# Designing a minibinder for a LysR-family regulator

The target is a LysR-family transcriptional regulator from Pseudomonadota, possibly just one domain of it.

Target sequence: MGNMSAEWRGADLALLAALDVLLEEANVTRATARLHLSQPALSAQLARLRELIGDPLLLPAKNGRGMVPTARALALQGPLRGALRELQAARCVTAPRSIPRPTNARSRSSRATTAS

Starting binder sequence: SNEREEEIERLARIIEVLERIIKRLRKRRDQSDDDDKEAIEALIRLFTRMKNRLERMLKELSQ

Folding the sequences together gives this model.
């Protein structure tokens, strides 16, 4: 039903964005708040990321509050953030306003400041 | 219509950015030790899946 018309918010971008926020927050409750997702939805995205990457990425802290990134997740964090920043910049880049076609504004000589 | 063509242009631009991201990730992978290589390869797979999906969408919109 939804489509990718204006913004290709595909599942893959959502997965990558969720990973970036999870690693930054290291806390599921705060990550769900930032992503505007339910906890079951975010947990499903994390499970999918684990399958695709082949690593747990985040493990529960022993005190039950928050998550602890794995060493492999930390190694991903920089490259992931750089890539997402580049994608976000591409989404926000002003499409080149049509270069004004050399349609001279027809103002040739309308104000003929002539000869001076 | 205009919305369709704007989508086509947007998808094409994002695909080009994804290609640059994948190239940069491959370069970083080559500079990493074995454990980090595996993690970076997984990122490459994820971005590649995204690019492939967008290319398919672009093809469908462009028919």
């Amino acid at each position: 039903m939804g489509n990718m018309s204006a913004e290709w918010r595909g599942a893959d971008l959502a997965l990558l964005a969720a990973l970036d926020v999870l690693l930054e927050e290291a806390n599921v409750t705060r990550a769900t708040a930032r992503l505007h997702l339910s906890q079951p939805a975010l947990s499903a995205q994390l499970a999918r990321l684990r399958e695709l990457i082949g690593d747990p990425l985040l493990l529960p802290a022993k005190n039950g509050r928050g998550m602890v990134p794995t060493a492999r997740a930390l190694a991903l964090q920089g490259p992931l953030r750089g890539a997402l920043r580049e994608l976000q910049a591409a989404r926000c880049v002003t499409a080149p306003r049509s270069i004004p076609r050399p349609t001279n504004a027809r103002s040739r000589s309308s104000r003929a400041t002539t000869a001076s | 219509s205009n919305e369709r063509e704007e989508e086509i242009e947007r998808l094409a631009r994002i695909i080009e950015v994804l290609e640059r991201i994948i190239k940069r990730l491959r370069k970083r992978r080559d500079q990493s030790d074995d454990d980090d290589k595996e993690a970076i390869e997984a990122l490459i797979r994820l971005f590649t899946r995204m690019k492939n999906r967008l290319e398919r969408m672009l093809k469908e919109l462009s028919q």

All structures and binding effects described here are computed predictions, not experimental observations.

## Around the target's Leu87 and Pro79

Binder Leu18, in the first helix, rests against target Leu87. Does changing leucine 18 to tyrosine make the association less stable? No, predicted stability is about the same. Tyrosine also meets Leu87, so its ring apparently supplies equivalent nonpolar surface. The starting sequence remains the working design.

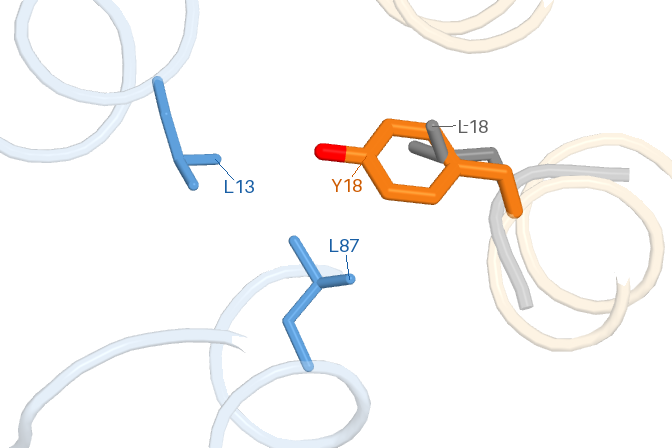
Binder leucine 18 to tyrosine near target Leu13 and Leu87, with the old side chain gray, the new one orange and target residues blue. In every panel, a dashed line is a polar contact in that particular model; the text goes by what most predictions agree on, which may be fewer bonds.

In the binder's second helix, Phe47 lies against target Leu16, Ala83 and Leu87. Is binding impaired by changing phenylalanine 47 to glutamate? Yes, severely, in the prediction. Glutamate only grazes those residues, and new contacts elsewhere do not compensate. A charged group probably suits this oily patch poorly, so phenylalanine stays.

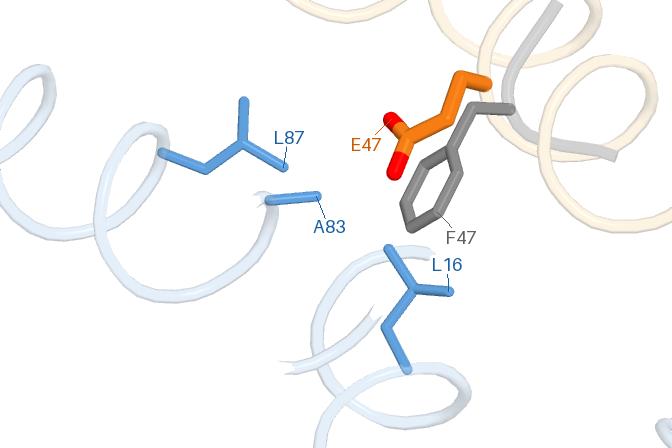
Binder phenylalanine 47 to glutamate, with target Leu16, Ala83 and Leu87.

Arg28, in the binder's first helix, touches target Pro79. Might changing arginine 28 to histidine leave the target more firmly bound? Yes, the modelled hold is firmer. Histidine keeps the proline contact, and binder Asp35 gains a backbone hydrogen bond to target Arg72. A compact ring may settle against proline more readily than a long, flexible chain. His28 joins the working design.

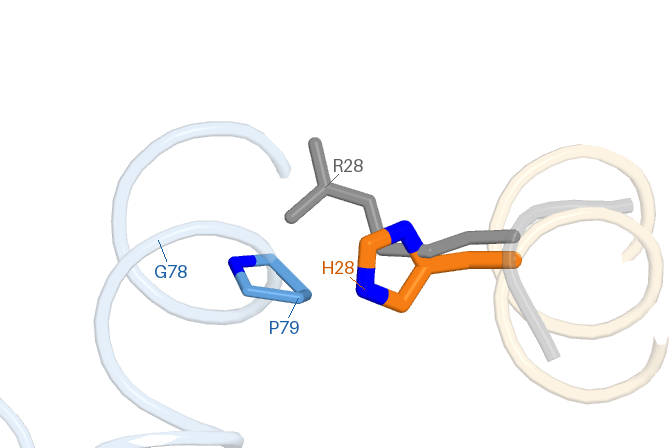
Binder arginine 28 to histidine, with target Gly78 and Pro79.

## The target's N-terminal helix and the Arg72 region

Binder Glu7, early in the first helix, has no lasting target contact in the working design. Is binding worse or better with glutamate 7 to tyrosine? Neither; predicted binding is essentially unchanged. Tyrosine leans on target Met4 and hydrogen-bonds to its backbone, but such peripheral contacts may be worth little. The change is dropped.

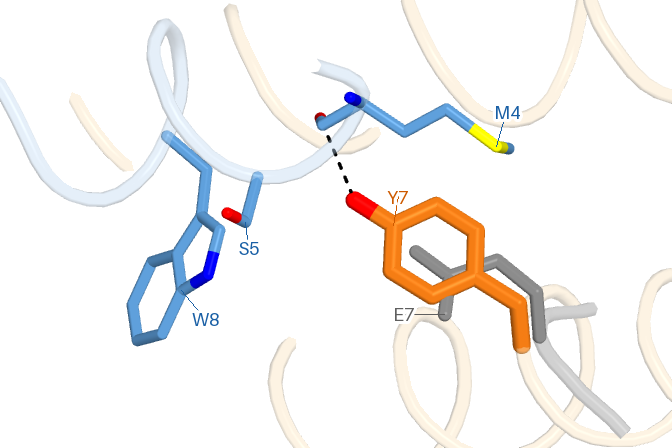
Binder glutamate 7 to tyrosine, with target Met4, Ser5 and Trp8.

Binder Ile14, in the first helix, touches target Trp8 and Arg91, while Glu38, in the second, brushes target Arg72. Would isoleucine 14 to arginine, together with glutamate 38 to isoleucine, be a step backward? Yes, predicted binding worsens. Ile38 meets Arg72, but Arg14 finds no stable partner, and binder Leu54 and Met57 lose target Trp8 and Met4, respectively. Loosening around Trp8 is a plausible cause, though the changes cannot be separated. Neither is kept.

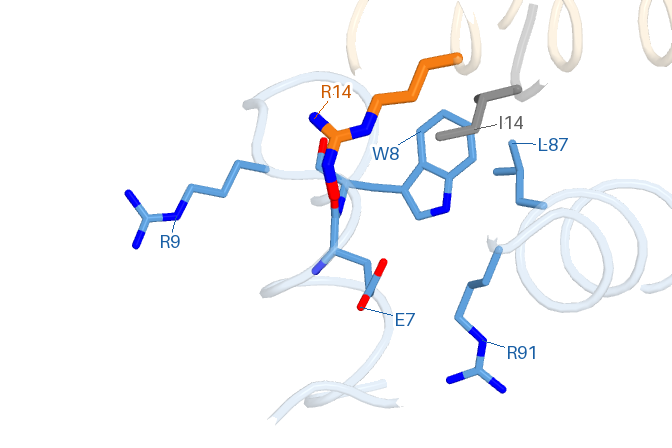
Binder isoleucine 14 to arginine, with target Glu7, Trp8, Arg9, Leu87 and Arg91.

Asp36, near the start of the binder's second helix, sits against target Ala75. Does aspartate 36 to leucine destabilize the complex? No, computed stability hardly moves. Leucine touches both Ala75 and Leu76, but the binder loses contacts with target Pro79, Asp12 and Met4, perhaps cancelling the gain. Aspartate stays.

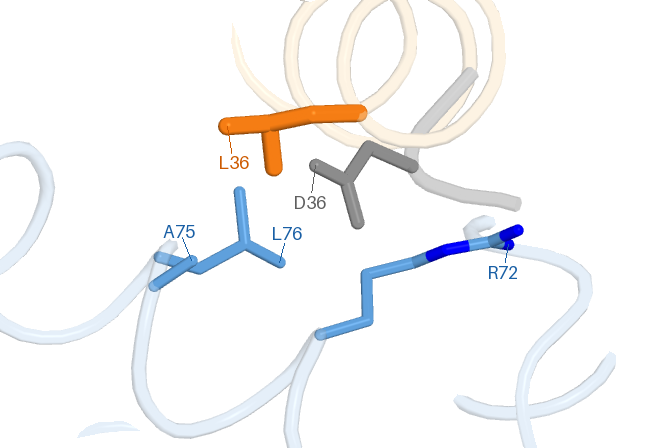
Binder aspartate 36 to leucine, with target Arg72, Ala75 and Leu76.

Late in that helix, binder Met57 contacts target Met4, Ser5 and Trp8. Does binding suffer with methionine 57 to tyrosine? No, it is predicted to be preserved. Tyrosine maintains none of these contacts, suggesting that they contribute little. With nothing gained, methionine remains.

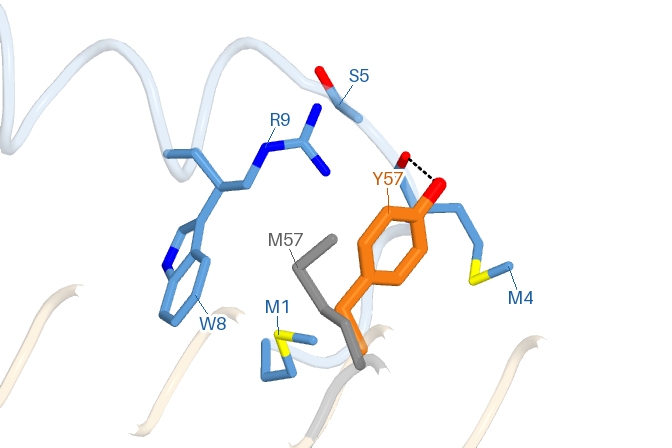
Binder methionine 57 to tyrosine, with target Met1, Met4, Ser5, Trp8 and Arg9.

Its neighbor, binder Arg56, has no consistent partner on the target. Could arginine 56 to glutamine give a firmer hold than the working design has? No, the expected hold is just as firm. Glutamine also stays clear of the target, and binder Arg45 loses its hydrogen bond to the backbone of target Leu52 at no evident cost. Arginine is retained.

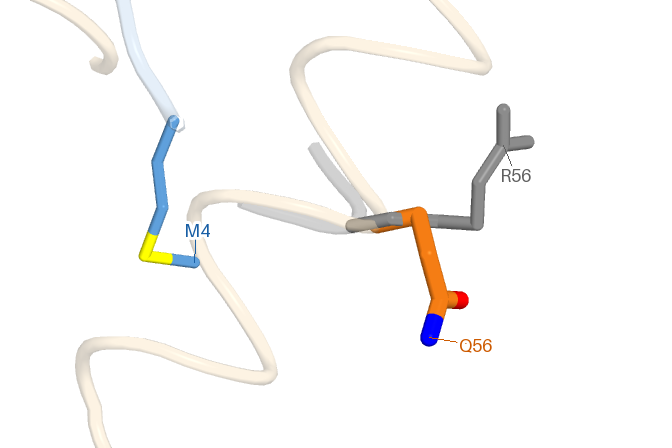
Binder arginine 56 to glutamine, with target Met4.

## The binder's second helix and its surroundings

Binder Leu43 nestles against target Leu76 and Leu80, and binder Leu54 against target Trp8. Is binding worse or better with leucine 43 to tyrosine plus leucine 54 to phenylalanine? Far worse, by prediction. The binder can no longer be placed reliably, so the new contacts are unknown. Either larger ring might crowd the interface, and both leucines stay.

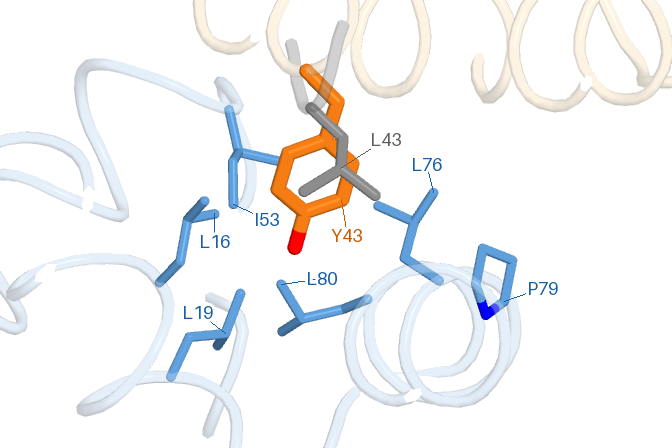
Binder leucine 43 to tyrosine, with target Leu16, Leu19, Ile53, Leu76, Pro79 and Leu80.

Binder Leu25, in the first helix, touches target Pro79. Binder Arg49, in the second, forms a salt bridge with target Asp12 while lying near the like-charged target Arg48. Would leucine 25 to tryptophan with arginine 49 to lysine set the binder back? No, the prediction is more like standing still. Tryptophan reaches Pro79 and Leu80, while lysine loses Asp12 and stays near Arg48. Other contacts come and go, including a lost salt bridge from binder Arg20 to target Glu86. Gains may offset losses, and neither change is adopted.

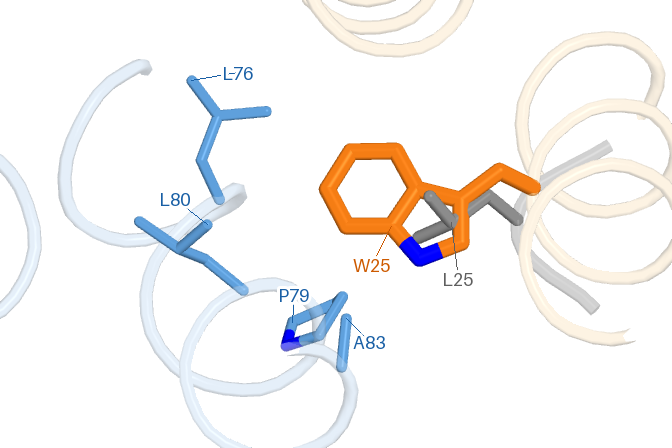
Binder leucine 25 to tryptophan, with target Leu76, Pro79, Leu80 and Ala83.

Binder Glu19, in the first helix, does not engage the target, whereas Leu46, in the second, meets target Leu16 and Leu52. Do glutamate 19 to lysine and leucine 46 to methionine make the association less stable? No, it is predicted to become more stable. Methionine keeps both contacts and adds target Leu15, although binder Arg45 loses its hydrogen bond to Leu52. A longer, flexible side chain may fit these leucines better. Lys19 remains out of contact, but its reversed charge could still matter, so the credit belongs to the pair. Both enter the working design.

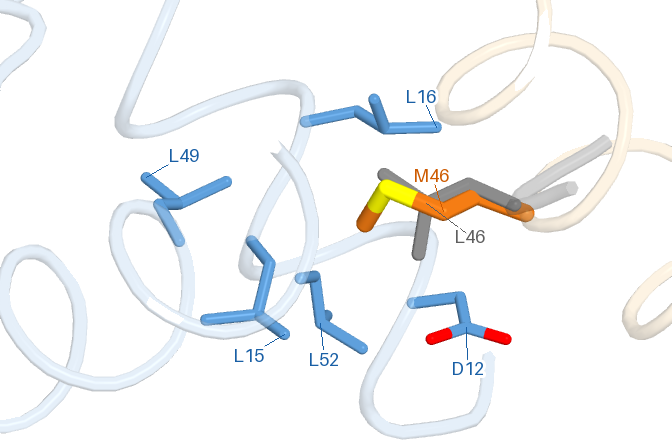
Binder leucine 46 to methionine, with target Asp12, Leu15, Leu16, Leu49 and Leu52.

Binder Leu43 still lies against target Leu76 and Leu80, and binder Met50 covers target Asp12 and Leu13. Is binding impaired by leucine 43 to tyrosine combined with methionine 50 to phenylalanine? Yes, predicted binding falls sharply, and the pair is rejected. Again no trustworthy placement emerges. Tyr43 is the common suspect in both variants containing it, perhaps being too bulky or polar for its site, but it is not tested alone.

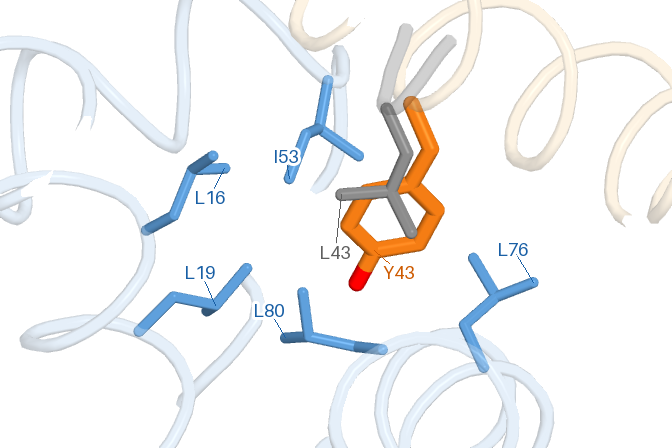
Binder leucine 43 to tyrosine, with target Leu16, Leu19, Ile53, Leu76 and Leu80.

## The target's tail and the Leu76 edge

Near the binder's N-terminus, Glu6 only skims target Arg97. Might glutamate 6 to tryptophan hold the target more firmly? No, about as firmly in the model. The ring lies against target Thr94 and Ala95, where the tail may be too mobile to reward it. Glutamate stays.

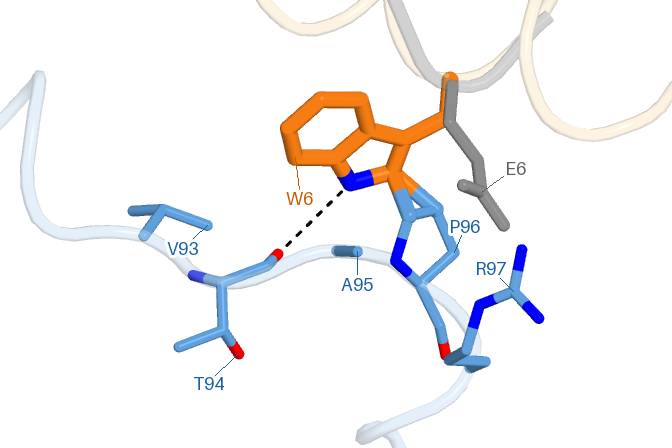
Binder glutamate 6 to tryptophan, with target Val93, Thr94, Ala95, Pro96 and Arg97.

Binder Ile40, in the second helix, makes glancing contact with target Leu76. Is binding worse or better with isoleucine 40 to asparagine? Neither, according to the prediction. Asparagine's contact is equally faint, suggesting that this position is exposed enough to accept a polar group. The working design keeps isoleucine.

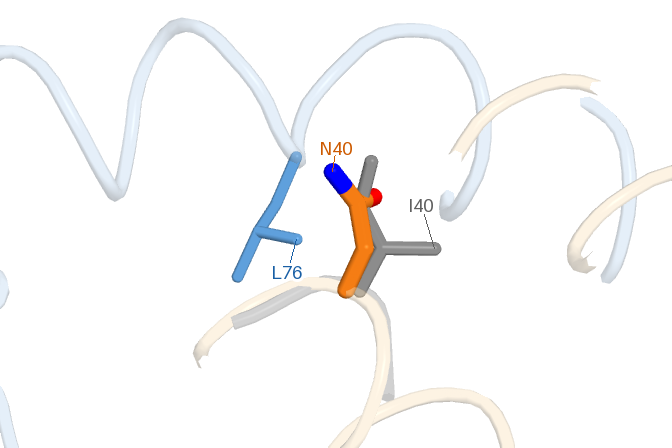
Binder isoleucine 40 to asparagine, with target Leu76.

Arg10, in the binder's first helix, makes no persistent target contact. Would arginine 10 to lysine be a step backward? No, predicted binding stays level. Lysine preserves the charge and touches target Met4, another contact there that brings no apparent benefit. It is not carried forward.

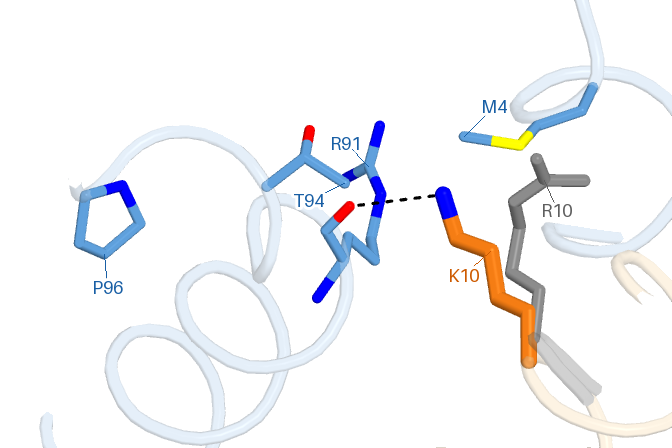
Binder arginine 10 to lysine, with target Met4, Arg91, Thr94 and Pro96.

## The Leu16 patch and the flanks of the interface

In the working design, binder Phe47 rests on target Leu16 and Ala83. Does phenylalanine 47 to leucine make the complex less stable? Yes, computed stability drops. Leucine only brushes Leu16, Ala83 and Leu87, and the binder shifts, with its His28, Asp36 and Leu43 losing target Pro79, Ala75 and Leu76, respectively, as other contacts form. Leucine costs less than glutamate did, suggesting that both nonpolar character and size matter. Phenylalanine stays.

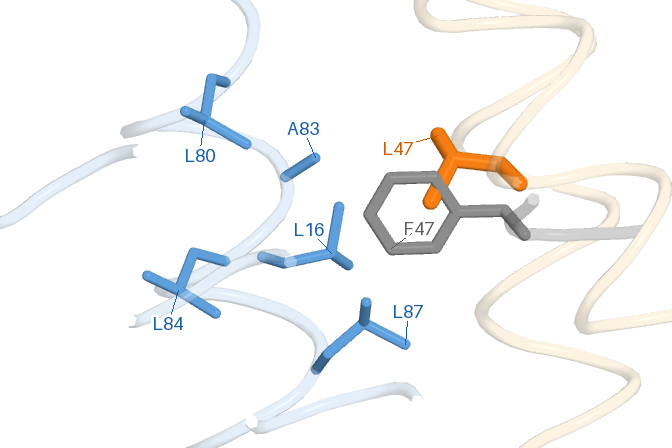
Binder phenylalanine 47 to leucine, with target Leu16, Leu80, Ala83, Leu84 and Leu87.

Binder Glu7 now just grazes target Met4. Is binding harmed by glutamate 7 to glutamine? No, modelled binding is preserved. Glutamine makes the same light contact, and as with tyrosine, removing the charge seems unimportant. The working design is unchanged.

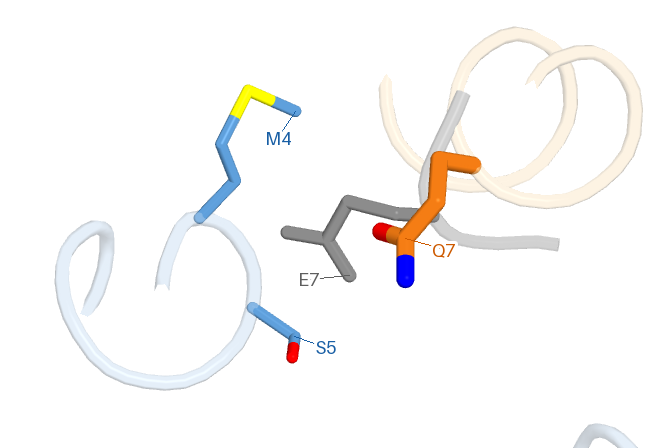
Binder glutamate 7 to glutamine, with target Met4 and Ser5.

In the binder's second helix, Ala39 meets target Leu76, and Leu54 meets target Trp8. Could alanine 39 to leucine with leucine 54 to lysine give a firmer hold? No, the predicted hold is weaker. Leu39 touches target Ile53, Asp55, Arg72 and Leu76, but Lys54 leaves Trp8, and binder Met46 loses target Leu15. Binder Arg49 reaches Trp8 instead. Crowding at position 39, lost nonpolar contact at 54, or both could be responsible. Neither change is kept.

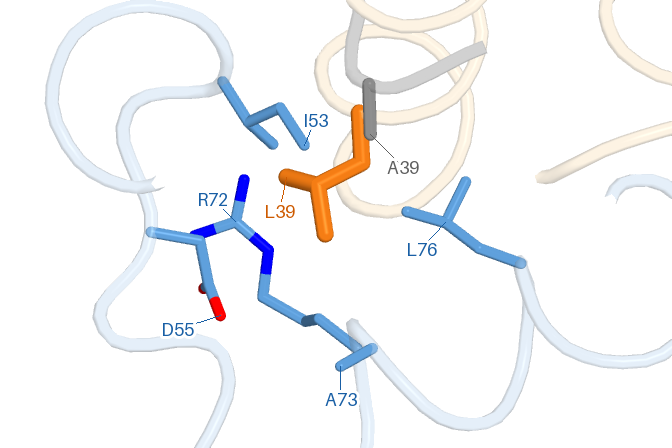
Binder alanine 39 to leucine, with target Ile53, Asp55, Arg72, Ala73 and Leu76.

In the binder's first helix, Leu11 lightly touches target Trp8, and Leu25 now only skims target Pro79. Is binding worse or better with leucine 11 to phenylalanine and leucine 25 to valine? Neither; the computed result is much the same. Phenylalanine meets target Ser5, and valine remains marginal at Pro79. The binder gains contacts with target Leu16, Leu76 and Leu87, which leaves the flat result unexplained. Both leucines remain.

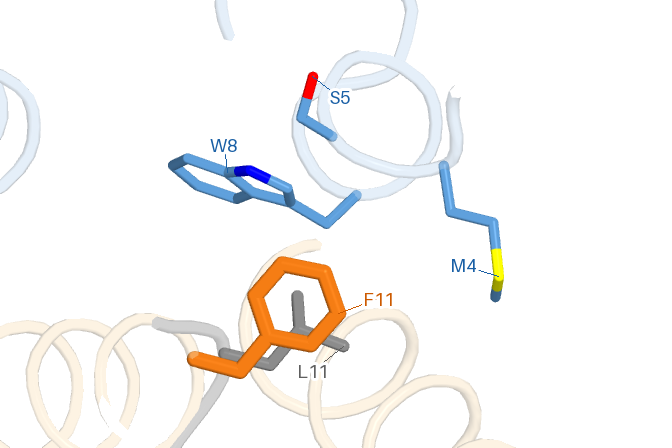
Binder leucine 11 to phenylalanine, with target Met4, Ser5 and Trp8.

## What this target wants from a binder

The best design carries arginine 28 to histidine, glutamate 19 to lysine and leucine 46 to methionine. It is predicted to bind far better than the starting design, with a confidently modelled interface.

Final binder sequence: SNEREEEIERLARIIEVLKRIIKRLRKHRDQSDDDDKEAIEALIRMFTRMKNRLERMLKELSQ

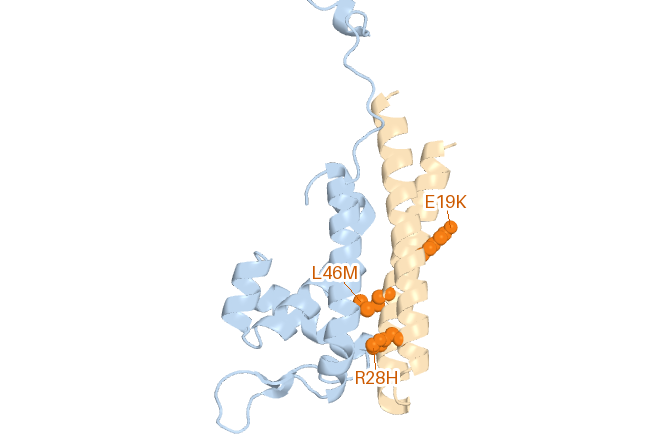
The final complex, with the target pale blue, the binder pale orange and side chains that differ from the start as orange spheres.

The predictions favor a closely fitted nonpolar core. Binder position 47 has the clearest need, a large hydrophobic side chain such as phenylalanine against target Leu16 and Ala83. Around it, binder Leu43 meets target Leu76 and Leu80, Met46 reaches Leu15, Leu16 and Leu52, and Met50 covers Asp12 and Leu13. Binder Ile14 and Leu54 lie against target Trp8, and variants that put a charge at either position fare worse, though each includes a second change.

At the rim, the predictions favor histidine at binder position 28 beside target Pro79, and Lys19 in combination with Met46. The final model also has salt bridges from binder Arg20 and Arg24 to target Glu86, Arg49 to target Asp12, and Glu9 to target Arg97, although their individual worth is not established.

The predictions argue against a smaller or charged residue at binder position 47 and, less directly, against tyrosine at 43. Extra contacts with the target's Met4 or its tail bring no expected gain, so the modelled fit of the core deserves attention first.